A Three-Helix Minibinder Against a DUF4326 Domain-Containing Protein

Target, a DUF4326 domain-containing protein from Streptomyces: MTTEPRRIQRRRTPGWTLANATANPNGAVIVSRPSRFGNPFTIADAIEAEMGEPRSACAANYAEWLRVGTEGGWYEETYRIGRQVFDRRRILADLHTLRGKDLACTCPLPEPGQPDHCHAAVLLELARKEPTP
Binder, the 89-residue starting design: MKEELEKYTKESFKINHKIGGAPARAIAVVLFVIPMDVKNGASPKLIEKHLLVFKKLAKKIDDKDPKVKKRKKELQKLVKKMLKIARAN

The predicted pose of the binder on its target:
Amino acid sequence: MTTEPRRIQRRRTPGWTLANATANPNGAVIVSRPSRFGNPFTIADAIEAEMGEPRSACAANYAEWLRVGTEGGWYEETYRIGRQVFDRRRILADLHTLRGKDLACTCPLPEPGQPDHCHAAVLLELARKEPTP
Amino acid sequence: MKEELEKYTKESFKINHKIGGAPARAIAVVLFVIPMDVKNGASPKLIEKHLLVFKKLAKKIDDKDPKVKKRKKELQKLVKKMLKIARAN
Repeated sequence: MTTEPRRIQRRRTPGWTLANATANPNGAVIVSRPSRFGNPFTIADAIEAEMGEPRSACAANYAEWLRVGTEGGWYEETYRIGRQVFDRRRILADLHTLRGKDLACTCPLPEPGQPDHCHAAVLLELARKEPTP
Repeated sequence: MKEELEKYTKESFKINHKIGGAPARAIAVVLFVIPMDVKNGASPKLIEKHLLVFKKLAKKIDDKDPKVKKRKKELQKLVKKMLKIARAN
């Protein structure tokens, strides 16, 4: 039986646990803040920047940040949100720990057939492409 | 136009990173969008729309700290240059 890693929604409902939310035998990882895999490009900032689709803008910036880093001078290696520092190099170094696992974030799941505007979807794709040991 | 916009966007990122706070975080979002606009062949009008948001956000920067005031003025000069480029095309 082959279980495709999925994006799952972390909920605040009583009784919700990561272990019960995943059917993946490889387990699941929470990737929303304050996880080191969290997205420093916040929805609140995208709304303040008047983005038409704030969640999409945040996910796109996360993907591009991880892809290019400081090449061409567009991004920094680190971003600070509150007291937390998000480090591109650490995220990339640890991507292999996510391979094969469901990834949980508080973002709403997309409607069927619609794109997932969540940084967790970016991480799923990147982890899938990690070299096999 | 693309090379000049990229140059001024990079300079703006460096200055903005040192300011911090809520307006600067939102400015960073807009600054991330400009290179994507250029890469995707967006119209000068769309680029101008995003630059006007940048200009608005830069005006909101609290400049009580003299170091921040200097950096705010630098950002305001940069966005004016970028707007001039977008409007010329």

Where does the binder sit? All three of its helices face the target. In helix 1, Glu6, Thr9, Lys10 and Phe13 lie against the target's Trp74, and His17 lies against its Glu76. Helix 2 runs through the middle: Arg25 pairs with the target's Asp45, Ala26 and Val30 rest near Ala49, Phe32 sits among Phe41, Asn61, Tyr75 and Tyr79, and Met36 touches Ala60 and Glu64. From helix 3, Lys56 and Lys60 form salt bridges with the target's Glu50 and Glu48.

How are the changes judged? Each is made on the best design so far, called the incumbent, and compared with it. Structures and outcomes alike are computed: the verdicts come from predicted interfaces, and no affinity has been measured.

Trial 1. Met36Arg/Asp37Leu/Leu57Val alters two neighbors in helix 2 and one residue in helix 3. What is the consequence for binding?
Result: Decline, by prediction, and a plain one, so the starting design remains the incumbent. There, Met36 packs against the target's Ala60 and Glu64, Leu57 only grazes Glu48 and Ala49, and Asp37 has no steady contact. The variant has no dependable predicted pose, so its new contacts can't be read. With three changes made together, the loss can't be pinned on any one of them.

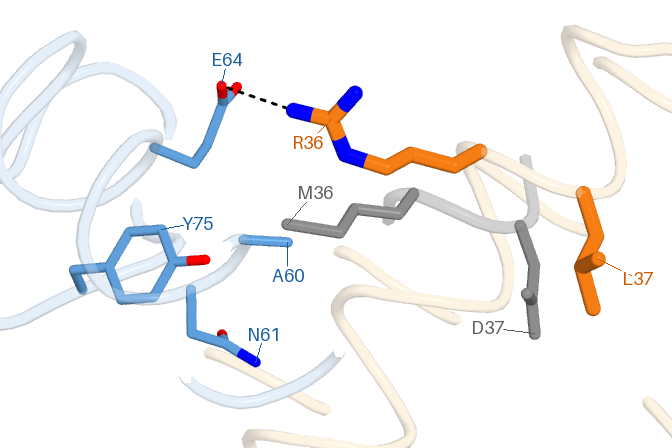
Close-up of Met36Arg and Asp37Leu, with the old side chains in gray, the new ones in orange and the target's Ala60, Asn61, Glu64 and Tyr75 in blue. Dashes in these pictures mark polar contacts in a single prediction; a bond that most other predictions lack is treated as absent in the text.

Trial 2. Does Lys56Arg, in helix 3, improve complementarity with the target?
Result: No, predicted binding is essentially unchanged, and the incumbent stays. Lys56 packs against the target's Glu50 and forms a salt bridge with it; Arg56 keeps the salt bridge. Both side chains are long and positively charged, which probably explains why either one suits this acidic residue.

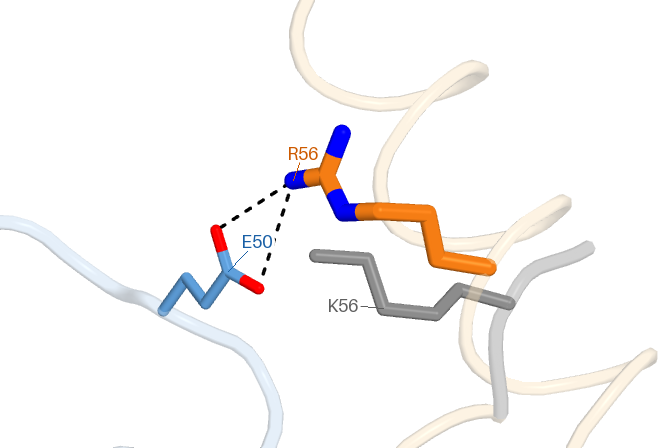
Close-up of Lys56Arg beside the target's Glu50.

Trial 3. Glu6Leu puts a greasy side chain near the start of helix 1. Is the variant a weaker or a stronger partner for the target?
Result: Apparently neither; the prediction puts it level with the incumbent, which is kept. Glu6 lies against the target's Trp74, while Leu6 shows no steady contact in the new model. The lost contact seems to have mattered little, perhaps because Thr9, Lys10 and Phe13 also reach that tryptophan in the starting design.

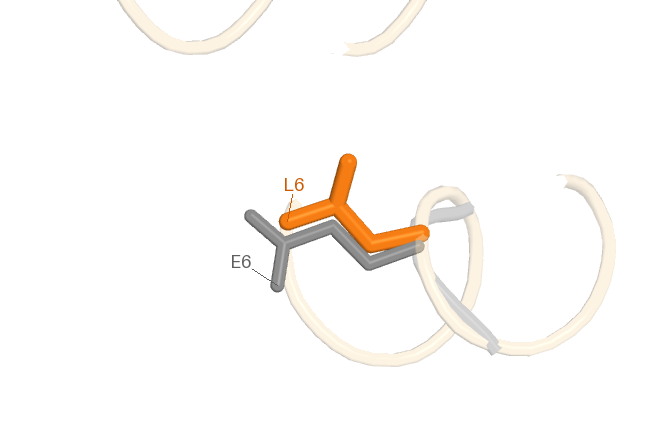
Close-up of Glu6Leu, with the old binder laid onto the new pose and no target residue near enough to be drawn.

Trial 4. Phe13Ala/Ala26Gln/Lys56Val touches all three helices at once. Does it bring about stronger binding than the incumbent's?
Result: No, predicted binding weakens plainly, and the incumbent stays. In that design Phe13 packs on the target's Trp74, Ala26 on Glu48 and Ala49, and Lys56 holds its salt bridge with Glu50. The variant has no trustworthy pose. Two of the changes remove an aromatic ring and a positive charge, either of which could plausibly hurt, but the trial doesn't separate the three.

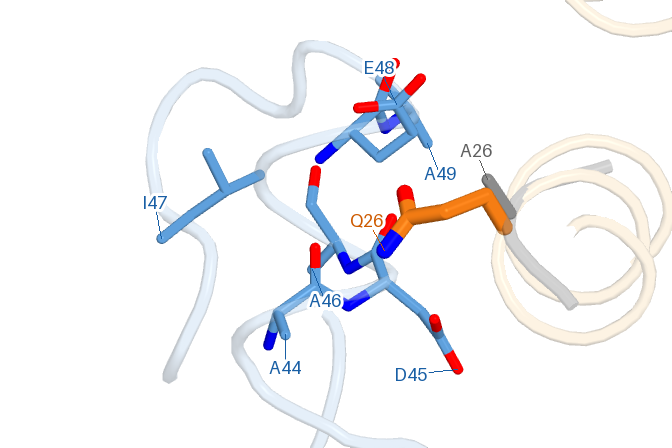
Close-up of Ala26Gln, with the variant laid onto the earlier design's pose, near the target's Ala44, Asp45, Ala46, Ile47, Glu48 and Ala49.

Trial 5. Ala26Gln is now made alone, in helix 2. Is binding to the target lower or higher afterward?
Result: Lower, by prediction, and plainly so; the incumbent is unchanged. Ala26 is a small residue packed against the target's Glu48 and Ala49, and no reliable pose emerges with glutamine there. The likely reason is size: a longer side chain may not fit where alanine does. This change is therefore enough by itself to bring a decline, though what Phe13Ala and Lys56Val added in trial 4 stays unknown.

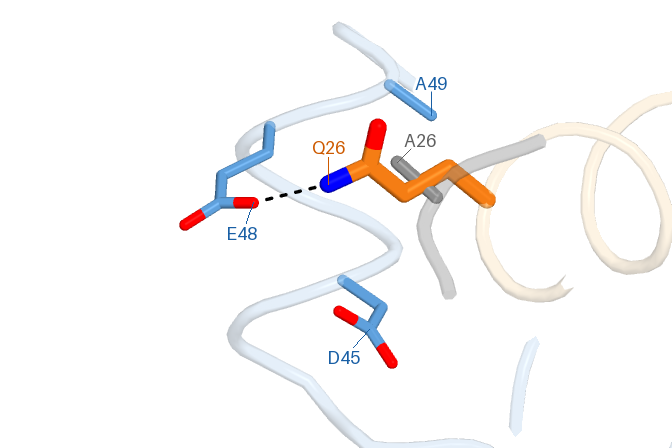
Close-up of Ala26Gln near the target's Asp45, Glu48 and Ala49.

Trial 6. Met36Arg, one of the three changes in trial 1, is made alone in helix 2. What is the consequence?
Result: Improvement, as predicted binding goes, and the variant becomes the new incumbent. Met36 packs on the target's Ala60 and Glu64; Arg36 instead forms a hydrogen bond to Asn61. An arginine can offer a polar partner to asparagine in a way methionine can't, which may account for the gain. It also suggests that the decline in trial 1 came from Asp37Leu, Leu57Val or the combination, not from Met36Arg by itself.

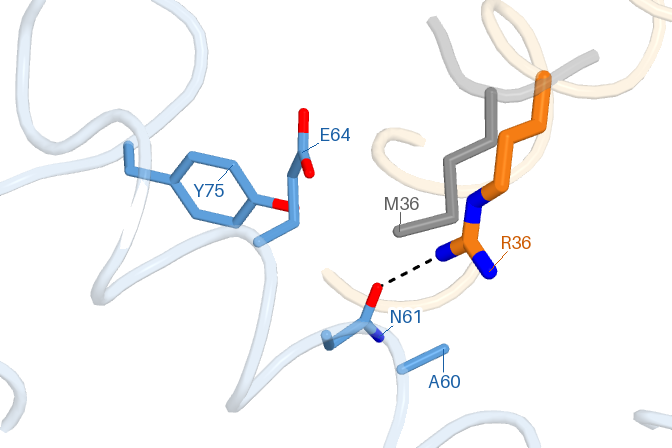
Close-up of Met36Arg near the target's Ala60, Asn61, Glu64 and Tyr75.

Trial 7. Does Ala26Met, a greasy replacement at the helix 2 position seen earlier, improve complementarity?
Result: No, predicted binding worsens by a wide margin, and the Arg36 design stays the incumbent. Ala26 packs on the target's Glu48 there, and the methionine variant yields no pose worth trusting. Methionine, like glutamine, is much bulkier than alanine, so crowding is again the likely reason.

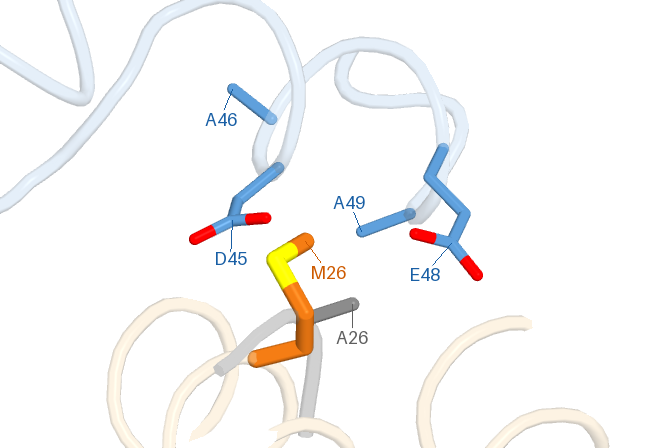
Close-up of Ala26Met near the target's Asp45, Ala46, Glu48 and Ala49.

Trial 8. Glu6Asp/Arg36Ala/Lys60Val changes one residue in each helix. Is the variant a weaker or a stronger partner?
Result: Weaker, it appears, and the predicted drop is large; the incumbent is retained. Before the change, Glu6 packs on the target's Trp74, Arg36 hydrogen-bonds to Asn61 and Lys60 forms a salt bridge with Glu48. Alanine and valine can't replace those last two polar links, a plausible source of the loss. The pose is uncertain, however, and no single change can be held responsible.

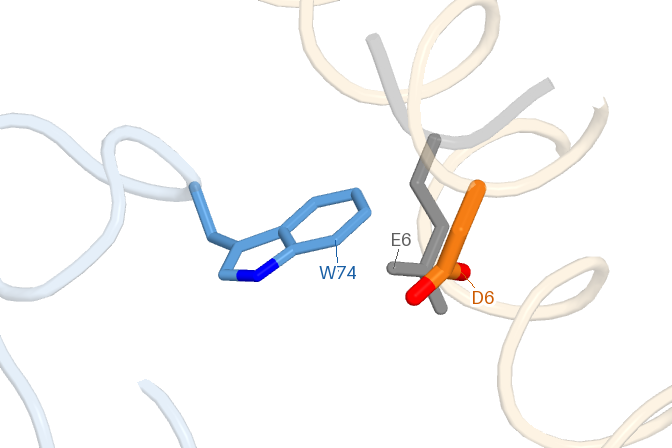
Close-up of Glu6Asp near the target's Trp74.

Trial 9. Ile15Thr lies in helix 1. Does it bring about stronger binding than the incumbent's?
Result: No; predicted binding matches the incumbent, which stays in place. Neither Ile15 nor Thr15 has a steady contact with the target. That probably explains why the swap makes so little difference.

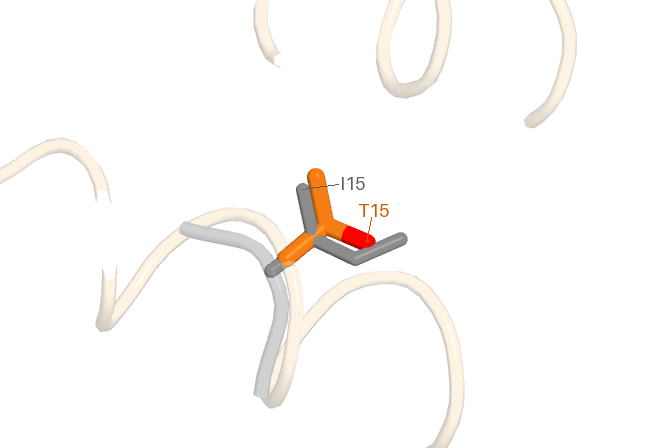
Close-up of Ile15Thr, with no target residue near enough to be drawn.

Trial 10. Is binding lower or higher after Lys60Arg, in helix 3?
Result: Neither; the prediction is essentially the same, and the incumbent is kept. Lys60 forms a salt bridge with the target's Glu48, and so does Arg60. The preserved positive charge is the likely reason, much as at position 56.

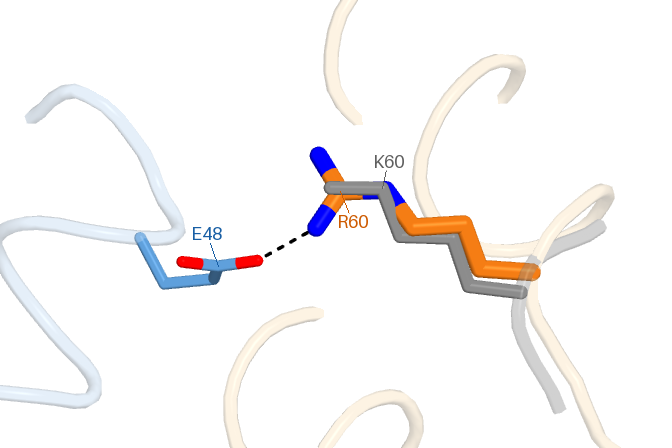
Close-up of Lys60Arg beside the target's Glu48.

Trial 11. His50Thr/Val53Asn/Lys60His makes three changes along helix 3. What is the consequence?
Result: Decline, a large one by prediction, and the incumbent holds. In it, His50 makes only slight contact with the target's Met51, Val53 packs on Ala49 and Glu50, and Lys60 pairs with Glu48. The variant's pose is unreliable. Histidine is mostly uncharged near neutral pH, so a weakened salt bridge may contribute, but the three effects can't be told apart.

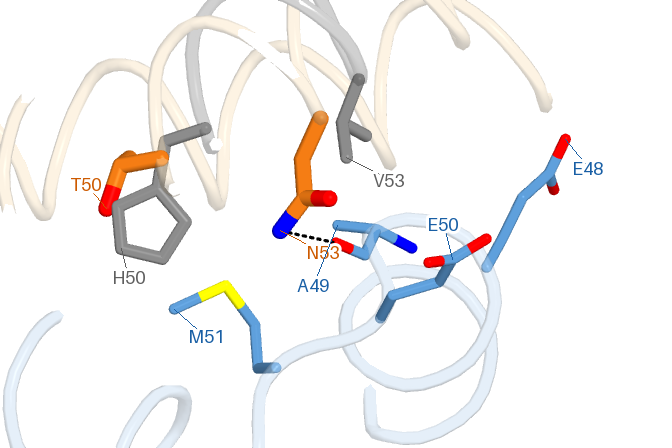
Close-up of Val53Asn and His50Thr near the target's Glu48, Ala49, Glu50 and Met51.

Trial 12. Ala26Arg brings a long, positively charged side chain to helix 2, close to the target's acidic Glu48. Does it improve complementarity?
Result: No, predicted binding worsens greatly, and the incumbent stands. Ala26 packs on Glu48, yet a charge that might have paired with it doesn't rescue the variant, whose pose is not dependable. Glutamine, methionine and arginine differ in polarity and charge but are all larger than alanine, which makes size the simplest explanation for all three.

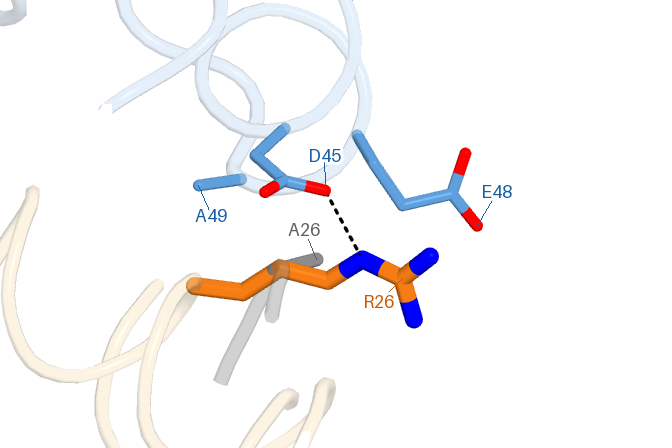
Close-up of Ala26Arg near the target's Asp45, Glu48 and Ala49.

Trial 13. Arg25His is next door in helix 2. Is the variant a weaker or a stronger partner?
Result: Weaker, it appears, with a large predicted loss, so the incumbent stays. Arg25 packs on the target's Asp45 and forms a salt bridge with it. Histidine is shorter and mostly uncharged near neutral pH, so that pairing is probably weakened or lost, though no reliable pose confirms it.

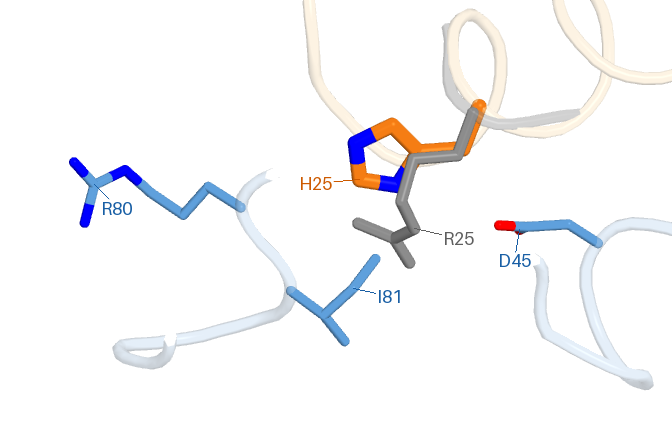
Close-up of Arg25His near the target's Asp45, Arg80 and Ile81.

Trial 14. Leu57Phe enlarges a greasy residue in helix 3. Does it bring about stronger binding than the incumbent's?
Result: No, binding is predicted to weaken severely, and the incumbent remains. Leu57 packs on the target's Glu48, and the phenylalanine variant has no confident placement. The bulkier ring may not fit in the space leucine occupies.

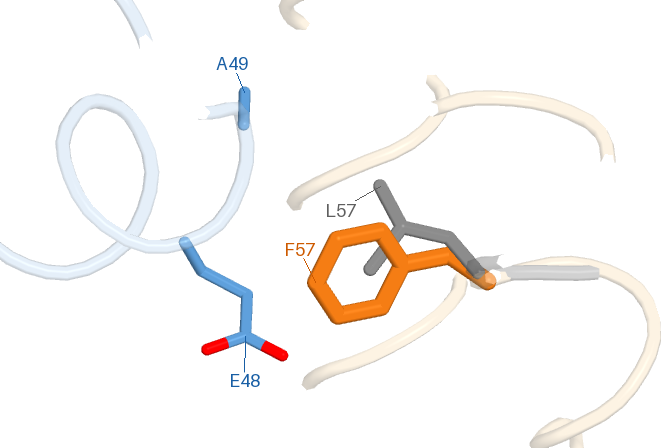
Close-up of Leu57Phe, with the variant laid onto the earlier design's pose, near the target's Glu48 and Ala49.

Trial 15. Is binding lower or higher after Pro35Lys, in helix 2?
Result: Lower, by prediction, and plainly so; the incumbent is unchanged. Pro35 packs on the target's Trp74. Lys35 keeps that contact and even adds a salt bridge with Glu64, so the contacts don't explain the decline.

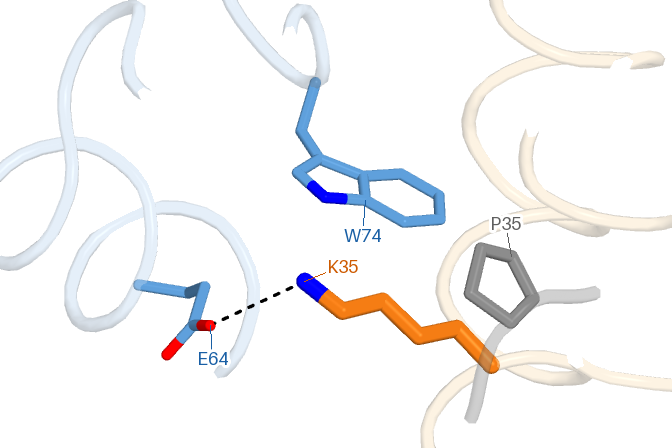
Close-up of Pro35Lys near the target's Glu64 and Trp74.

Trial 16. Phe13Asn/Phe32Ser/Val53Tyr replaces two aromatic residues, in helices 1 and 2, and adds one in helix 3. What is the consequence?
Result: Decline, and a large one by prediction, leaving the incumbent in place. There, Phe13 packs on the target's Trp74, Tyr75, Glu76 and Tyr79, Phe32 on Phe41, Asn61 and Tyr75, and Val53 on Ala49 and Glu50. Small polar side chains are poor substitutes for rings in aromatic surroundings, which probably matters here. The pose is uncertain, and the share of each change is unknown.

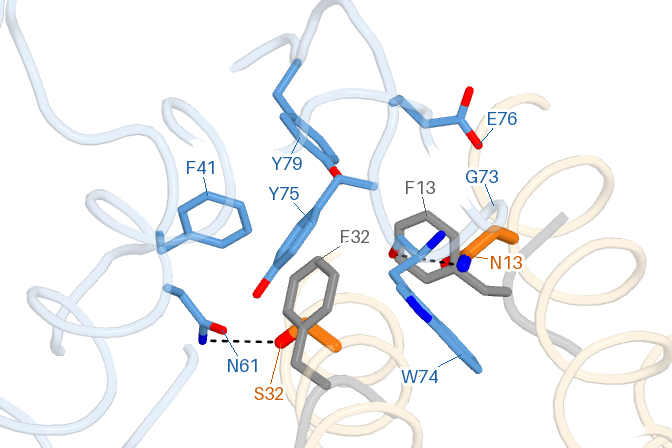
Close-up of Phe13Asn and Phe32Ser near the target's Phe41, Asn61, Gly73, Trp74, Tyr75, Glu76 and Tyr79.

Trial 17. Glu6Leu/Gly20Glu/Ala28Leu combines changes in helix 1, a loop and helix 2. Does it improve complementarity?
Result: Yes, predicted binding improves by a wide margin, and the variant becomes the incumbent. Leu6 packs on the target's Trp74, as Glu6 did. Residue 20 has no steady contact before or after. Ala28 had none either, but Leu28 packs on Phe41 and Tyr79, and greasy contact with those rings is a plausible part of the gain. Elsewhere, the backbone of Val29 gains a hydrogen bond to Asn61, and Phe32 now reaches Trp65 and Tyr79. Glu6Leu alone made no difference in the starting design, but Gly20Glu and Ala28Leu were never tested singly, so the credit stays shared.

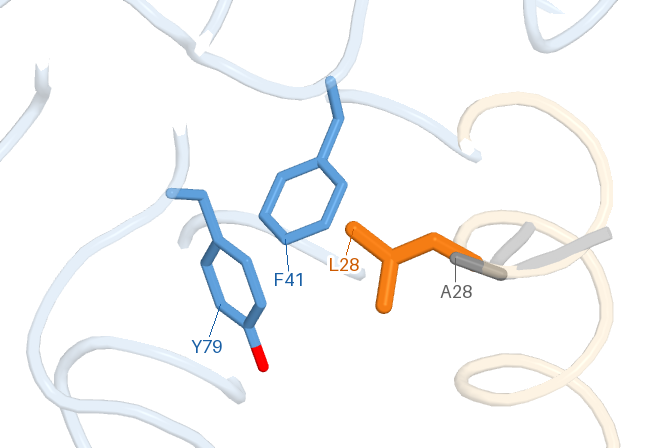
Close-up of Ala28Leu near the target's Phe41 and Tyr79.

Which design is best overall? It is the one from trial 17, which carries Met36Arg, Glu6Leu, Gly20Glu and Ala28Leu and is predicted to bind far better than the start.
Best design: MKEELLKYTKESFKINHKIEGAPARAILVVLFVIPRDVKNGASPKLIEKHLLVFKKLAKKIDDKDPKVKKRKKELQKLVKKMLKIARAN

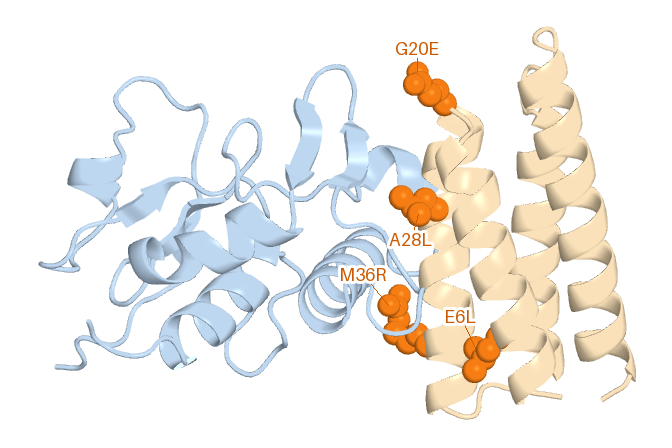
The whole final complex, with the target in pale blue, the binder in pale orange and the side chains that differ from the start as orange spheres.

What does this target want from a binder? The predictions favor positive charge opposite its acidic residues. Arginine at 25 faces Asp45, and histidine there fares far worse. Positions 56 and 60 face Glu50 and Glu48, and either lysine or arginine serves; uncharged replacements appeared only in groups that declined, so their own cost is unproven.

Where is space tight? Position 26 favors alanine, since three larger side chains all fail there. Position 57 favors leucine over phenylalanine; valine was tried only within a group that declined.

What suits the aromatic patch formed by Phe41, Trp74, Tyr75 and Tyr79? Greasy and aromatic side chains seem best: phenylalanine at 13 and 32, and probably leucine at 28, though the evidence for all three comes from combined changes. Proline at 35 is favored over lysine, for reasons the contacts don't reveal. At 36, arginine, which hydrogen-bonds to Asn61, is preferred to methionine.

Where is there freedom? Position 15, away from the target, accepts isoleucine or threonine, and position 6 accepted glutamate or leucine in the starting design. The predictions advise against bulk at 26, loss of charge at 25 and, more tentatively, small polar residues in place of the phenylalanines.